The target was bacterial dihydrofolate reductase: MRDLVYHVAVSLDGFIAGRNGDASMFPDGDHAEAYLAQLKDYDTVIMGRRTYEYGYSFGLEPGQRAYPHMRHVVMSTSLRLPGDAVEVWNGDAADRVEALKRDTGTPIYLCGGGTLAGALHQNGLIDRMVLKICPLTLGEGVPLLAGAMDATRWRLSGQVTYASGVIEAHYLAA

The starting binder was a nanobody, numbered sequentially along its chain: QVQLQESGGGLVQPGGSLRLSCAASGTGLNILEVGWYRQAPGKERELVASIRLWRGDKYAESVEGRFTISRDNVKNTLYLQMNSLKPEDTAMYYCRDVWEDSWGQGTQVTVSS

Predicted starting complex, target first:
């Protein structure tokens, strides 16, 4: 089965975005170049509607892939997009992702956000986290994993420290 | 594939302005990261400015406040507005699609009195 990899920047206090999904305060640096190279390892991305629509403020057009080489899936019950370049799935996210994990391919990139990641985590579907732990505190915002869940252990499998002050930590489901 | 073609370079006096254009064809400008780079004689190629999905625009410290990057998605064109030009801005300027690692052929900017 393909790994589902939650690959995201997070504040020291556990948020992936601030109020209203604003992520503009996350730091820049050498970790951003590493991220672009790492994206080449994924052939498929899944994300929630709010994460997809955040791209509009950067010039993403409705129906356009944010990652042009990837199969691009948005989980939403109400979003409609032109064309067929971006797939919108409105079923149970856990059932859909379980099926996707049985296909042949690279690891699957879970881009965000906190609600989708929380739901997939509650169903035991996230195999790895690649966390870019950023040297800022937000105080509030979109949590890394939203919703009620049991305490779950993770095993550190690697880390990289960037000149920007970002620590990239790799965790495997225990 | 994307193909990139720069234009708008030239000779300008210190304090002058130029606007560079980069026309993209083929797959067009990608959304992930596109930017302007420059290489002065005898130096390494360096980032001037980039537009990046999620992370916002980035500028080299040496050009911040003087240069402005922008894009037009209808025309598939990337722009670099260069104001208050200095002799040290003299370089070959390149448009880059960072995702595809694709470069244009470059346009020369020369700032001299």

All structures and effects on binding described here were inferred by computation, and none was observed experimentally.

With L32M in place, the binder was predicted to underperform the parent sequence, at this point the starting nanobody. In CDR1, leucine had rested against target Y67 and P68, whereas methionine reached only Y67, and binder E33 also lost its contact with target L36. The branched side chain may have fitted this surface better than the flexible one. The mutation was discarded.

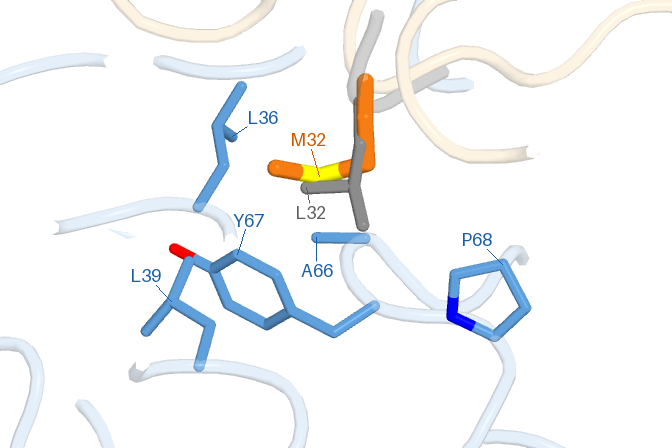
L32M is shown with the old side chain in gray, the new one in orange, and target residues including L36, Y67 and P68 in blue. These views use one predicted model apiece and draw its polar contacts as dashes; the discussion ignores those that don't recur across predictions.

For R55F+V98S+W99Y, binding was expected to increase relative to the parent sequence. In CDR2, phenylalanine kept the arginine's contact with target A32 and added Y35, against which binder W54 now also packed and formed a hydrogen bond. In CDR3, serine only grazed target L36, as valine had. Tyrosine stayed against target K40 and H69, exchanging the L39 contact and a backbone hydrogen bond to K40 for a hydrogen bond to H69. The added aromatic packing may have helped, although no single mutation could be credited. This design became the parent sequence.

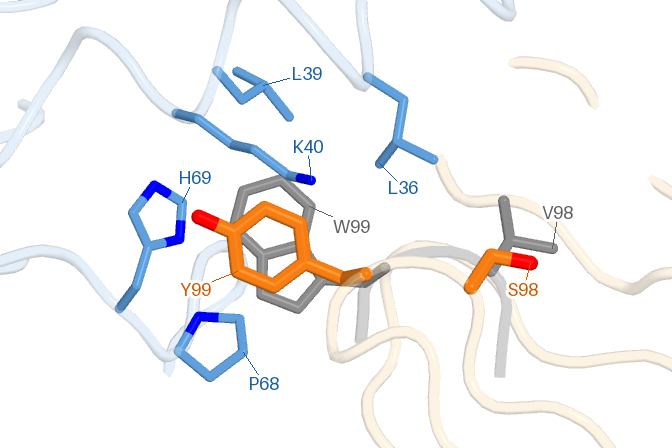
W99Y and V98S are shown beside target L36, L39, K40 and H69.

Relative to the new parent sequence, I31T+L32R+R52K made the modelled interaction much weaker. No reliable bound structure emerged, so the new contacts could not be described. Binder I31 had lain against target G59, L60 and A66, and binder L32 against target L36, L39, Y67 and P68. Polar and charged replacements probably suited this largely nonpolar surface poorly, although altering the arginine paired with target D28 may also have mattered.

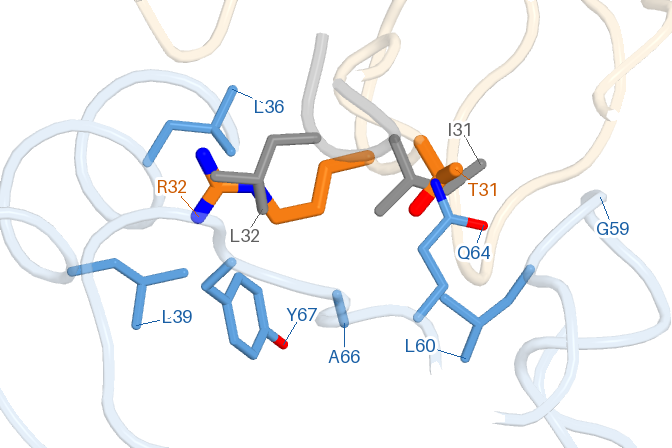
I31T and L32R are shown with target L36, L39, L60, A66 and Y67.

The calculations estimated that N30E greatly diminished binding. Both side chains at this CDR1 position merely brushed target P68, so their own contacts did not explain the result. The effect may have been indirect, since binder L32 lost target P68 and binder W54 lost its hydrogen bond to target Y35.

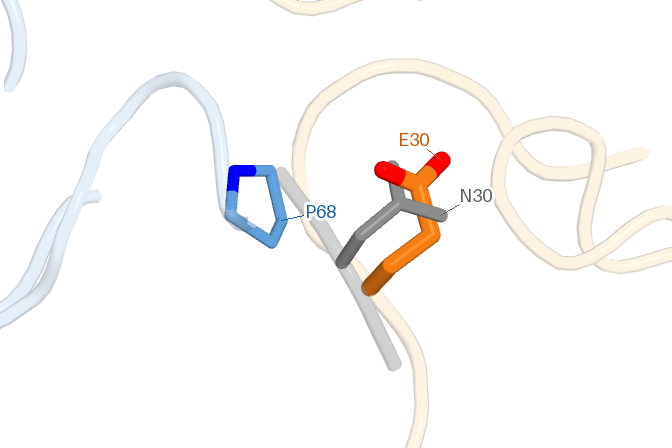
N30E is shown next to target P68.

With L29N+I31W+F55H, the predictions suggested far poorer binding than with the parent sequence. Position 29 remained peripheral, while tryptophan at 31 gave up target G59, reached F58 and P68, and hydrogen-bonded to the A66 backbone. Histidine did not reproduce the phenylalanine's packing against target A32 and Y35, and the hydrogen bond from binder W54 to Y35 disappeared. The new CDR1 contacts apparently did not offset these losses.

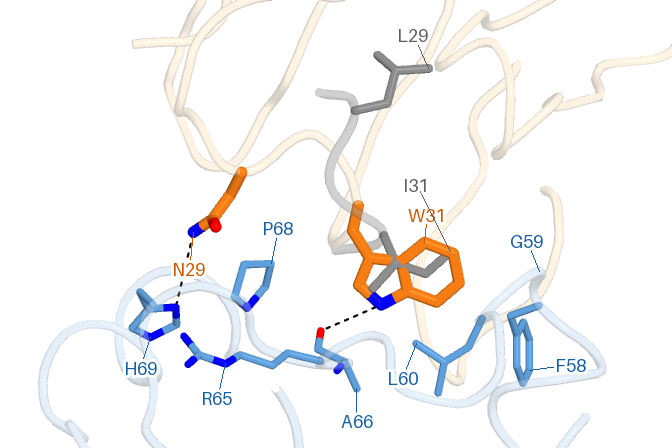
I31W and L29N are shown among target F58, G59, L60, A66 and P68.

Carrying K58A, the binder appeared in the model to bind less well than the parent sequence. This CDR2 lysine had no persistent target contact in the parent, and alanine only skimmed target D28. The contacts offered no explanation, though a longer-range attraction to the aspartate may have been lost.

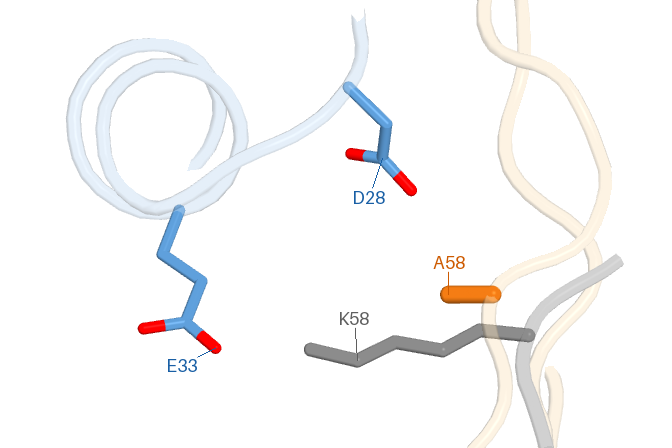
K58A is shown near target D28 and E33.

Once R52K+F55N was introduced, binding was expected to decrease. Lysine preserved the salt bridge to target D28, while asparagine traded packing against target A32 and Y35 for a hydrogen bond to the F26 backbone. Binder W54 also came away from target Y35. This pointed toward the missing aromatic ring, although the two mutations were not separated.

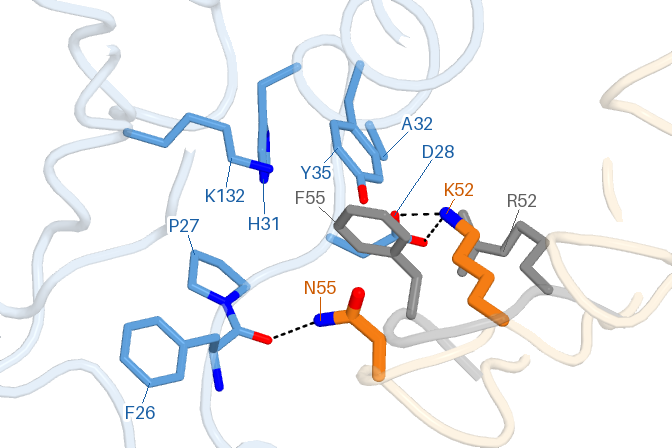
F55N and R52K are shown with target F26, D28, A32 and Y35.

Compared with the parent sequence, I31D+E33M+Y99W made the computed interaction far weaker. Methionine settled against target L36, and tryptophan spread onto target L39, Y67 and P68 but lacked the tyrosine's hydrogen bond to H69. Aspartate left the isoleucine's site at target G59, L60 and A66 for P68, while binder L32 lost target L39 and P68. A charge beside a nonpolar surface, together with the lost contacts, may have outweighed the new packing.

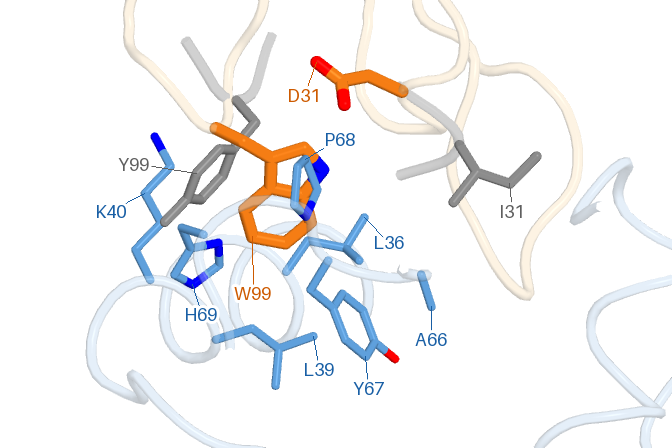
Y99W and I31D are shown beside target L39, K40, A66, P68 and H69.

The model estimated that L29I+L32N+L53Y sharply reduced binding. Position 29 went from marginal contact to none that persisted. Tyrosine at 53 in CDR2 added target G55 and A66 to the leucine's F58 and Y67, but binder W54 lost G55, suggesting competition for space. Asparagine at 32 hydrogen-bonded to the target A66 backbone and kept Y67, yet surrendered L36, L39 and P68, probably a poor exchange on a hydrophobic patch.

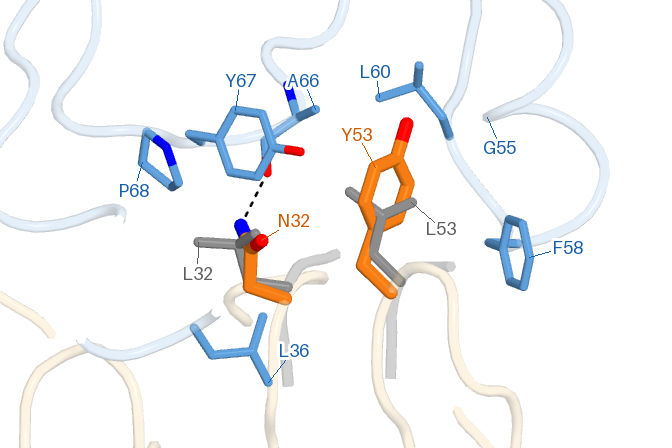
L53Y and L32N are shown among target L36, G55, F58, A66 and Y67.

With L53V+F55W in place, the binder plausibly bound much worse, according to the predictions. The shorter valine retained target F58 but lost Y67. Tryptophan kept target A32 and moved from Y35 toward D28 and the P27 backbone. Between them, binder W54 lost its contact with target G55 and its hydrogen bond to Y67, so resizing both neighbours may have unseated it.

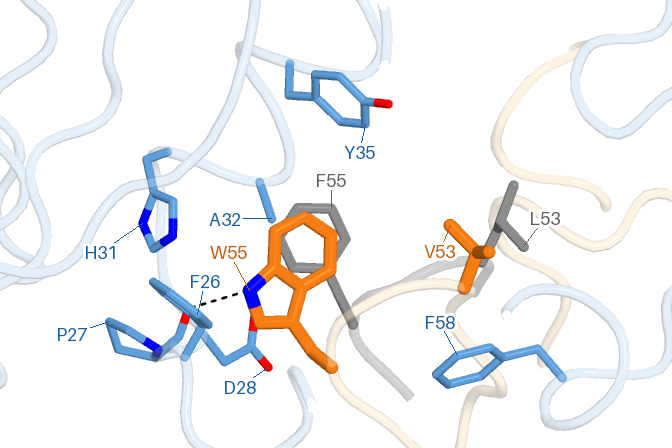
F55W and L53V are shown with target P27, D28, A32, Y35 and F58.

The F55N+G56F design was predicted to fall short of the parent sequence. Phenylalanine at 56 reached target S24, whereas glycine had only grazed F58. Asparagine again gave up target A32 and Y35, and binder W54 again lost Y35. A ring one position along CDR2 apparently could not substitute for the ring at 55.

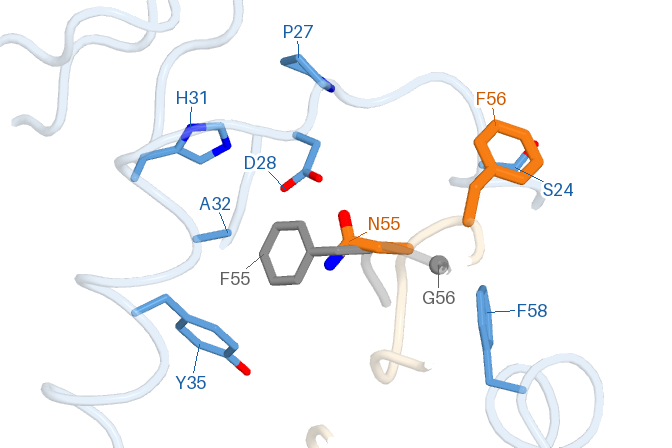
F55N and G56F are shown near target S24, P27, A32, Y35 and F58.

For I31F+F55R+Y99L, binding was expected to drop steeply. Phenylalanine at 31 kept target G59 and L60 but exchanged A66 for Q64. Arginine turned from target A32 and Y35 to the backbone of F26 and P27, and binder W54 parted from Y35. Leucine at 99 moved from target K40 toward P68 and had no hydroxyl to offer H69. Any of these changes could have contributed, and the parent sequence remained the R55F+V98S+W99Y design.

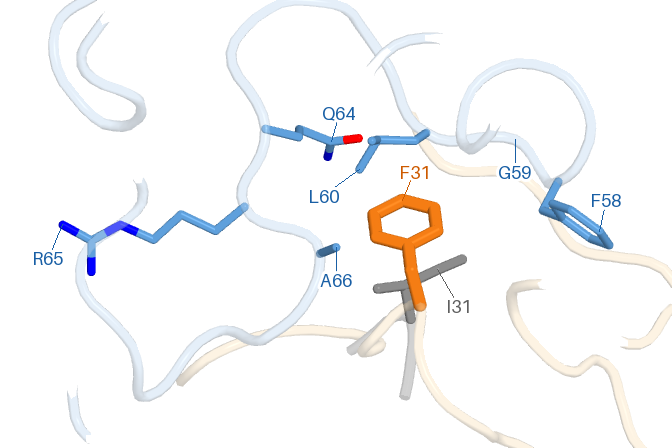
I31F is shown beside target G59, L60, Q64 and A66.

Relative to that parent sequence, N30S+E33R made the predicted interaction stronger. Serine lost the asparagine's marginal contact with target P68. At CDR1 position 33, where glutamate had only brushed target L36, arginine formed salt bridges with target D28 and E33 and lay along A32 and L36. The nanobody shifted, bringing its framework Y37 and CDR2 S50 into hydrogen bonds with target E33 and D28, respectively, while binder I31 lost target G59 and A66. Charge reversal beside two acidic residues was the likeliest explanation, although it was not isolated. Both mutations were carried forward.

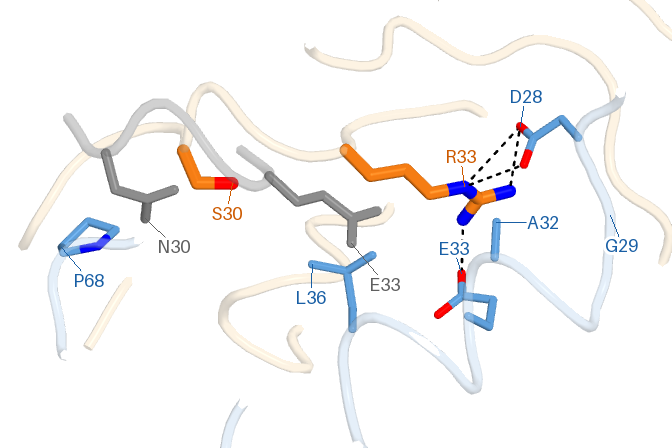
Binder mutations E33R and N30S are shown with target D28, A32, E33, L36 and P68.

The calculations indicated that R33H+R52P diminished binding. Histidine, shorter and mostly uncharged, kept target L36 but replaced the salt bridges with a hydrogen bond to D28. Proline at 52 removed a further salt bridge to target D28 and a hydrogen bond to the P27 backbone. The result was consistent with this acidic patch favoring positively charged partners.

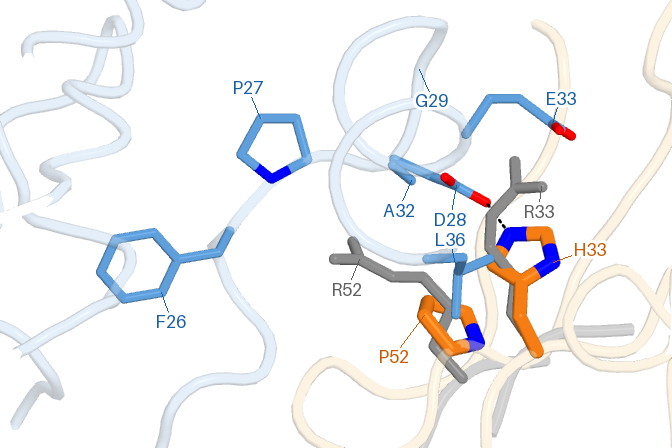
R33H and R52P are shown near target P27, D28, E33 and L36.

With L32P in place, the binder was predicted to outbind the parent sequence. Proline retained target L36 and Y67 and released A66. Elsewhere, binder W54 reached target C111 and binder F55 reached target A9, while binder R52 exchanged its salt bridge with target D28 for a hydrogen bond to the F26 backbone. Proline restricts the backbone, and it may have shaped CDR1 in a way that let the CDR2 rings sit deeper. This design became the parent sequence.

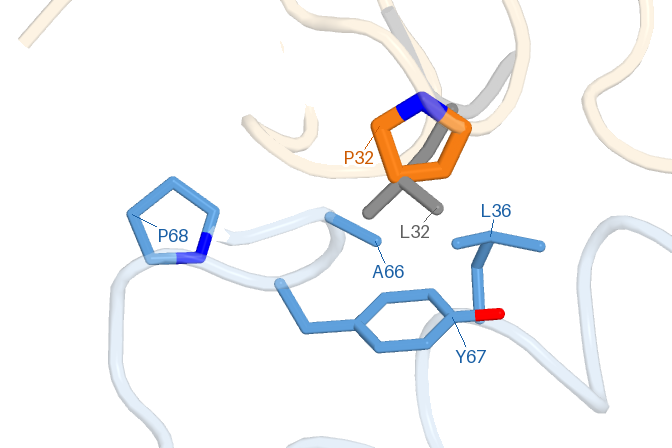
L32P is shown beside target L36, A66, Y67 and P68.

Once I31A+R33A was introduced, binding was expected to decrease greatly. Alanine at 31 packed against target A66, which isoleucine by now only skimmed, but alanine at 33 could form neither salt bridge to target D28 and E33. The nanobody moved, and its framework residues Y37 and L47 lost target E33 and D28, respectively. This suggested that the arginine had helped to hold the overall orientation.

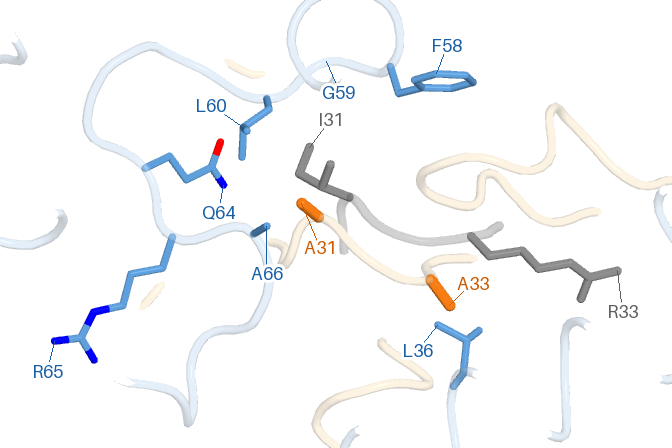
R33A and I31A are shown with target L36, F58, G59, Q64 and A66.

Against the same parent sequence, P32L+R33Y made the modelled interaction much weaker. Leucine exchanged target L36 for A66, and binder W54 withdrew from target C111. Tyrosine preserved the packing against target A32, E33 and L36 and hydrogen-bonded to D28, but formed no salt bridges. Reversing the proline probably explained part of the decline, and its size suggested that the missing charge mattered too.

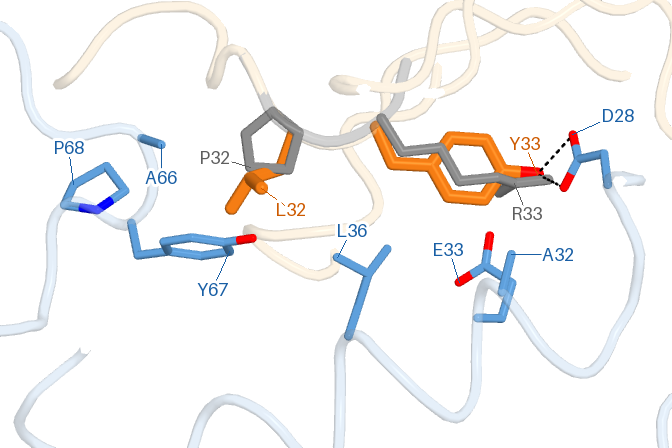
R33Y and P32L are shown among target D28, A32, E33, L36, A66 and Y67.

The model estimated that P32L+F55R+Y99L severely diminished binding. Leucine at 32 kept the proline's contacts, but arginine at 55 lost target A9 and A23 and approached target K132, where like charges would repel. Leucine at 99 retained only target P68 from the tyrosine's broad, hydrogen-bonded site, and binder R33 lost its salt bridge to target E33. The cost could not be divided among the mutations, and none was kept.

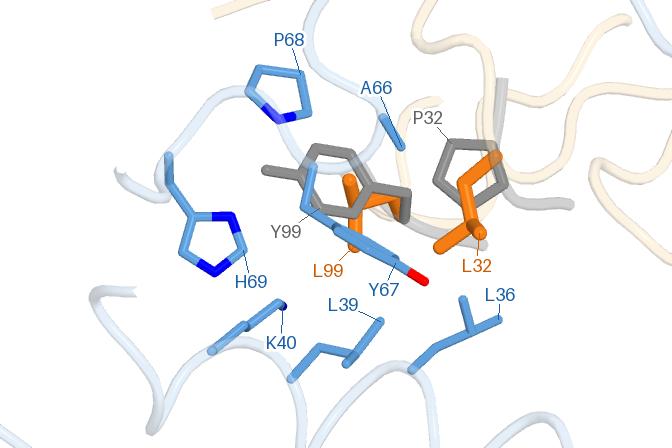
Y99L and P32L are shown beside target L36, K40, Y67, P68 and H69.

The best design overall, N30S+L32P+E33R+R55F+V98S+W99Y, was predicted to bind far better than the starting nanobody and had a confidently modelled interface: QVQLQESGGGLVQPGGSLRLSCAASGTGLSIPRVGWYRQAPGKERELVASIRLWFGDKYAESVEGRFTISRDNVKNTLYLQMNSLKPEDTAMYYCRDSYEDSWGQGTQVTVSS

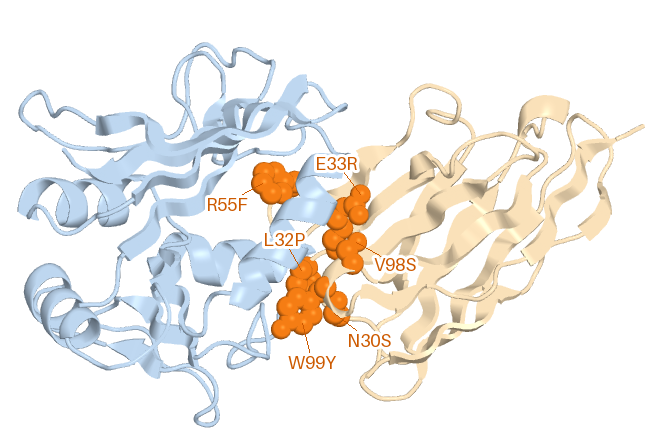
The whole final complex is shown with the target in pale blue, the binder in pale orange, and the side chains that differ from the start as orange spheres.

Taken together, the predictions favored a binder that met target D28 and E33 with positive charges and hydrogen-bond donors. Binder R33 bridged both, supported by Y37, S50, R96 and S98, while binder R52 engaged the adjacent target backbone. They also favored aromatic residues in CDR2, with binder W54 against target T51, Y54, G55 and C111, and binder F55 against target A9, A23 and F26. Proline was the preferred residue at 32, beside target L36 and Y67, and tyrosine at 99 combined broad packing with hydrogen bonds to target K40 and H69.

The predictions disfavored glutamate at binder position 30, methionine at 32 and alanine at 58, each tested alone. On evidence from combined mutations only, they also argued against removing the arginine at 33, placing polar side chains at 31 or 32, resizing L53, or replacing F55 or Y99, even when the substitute made new contacts of its own.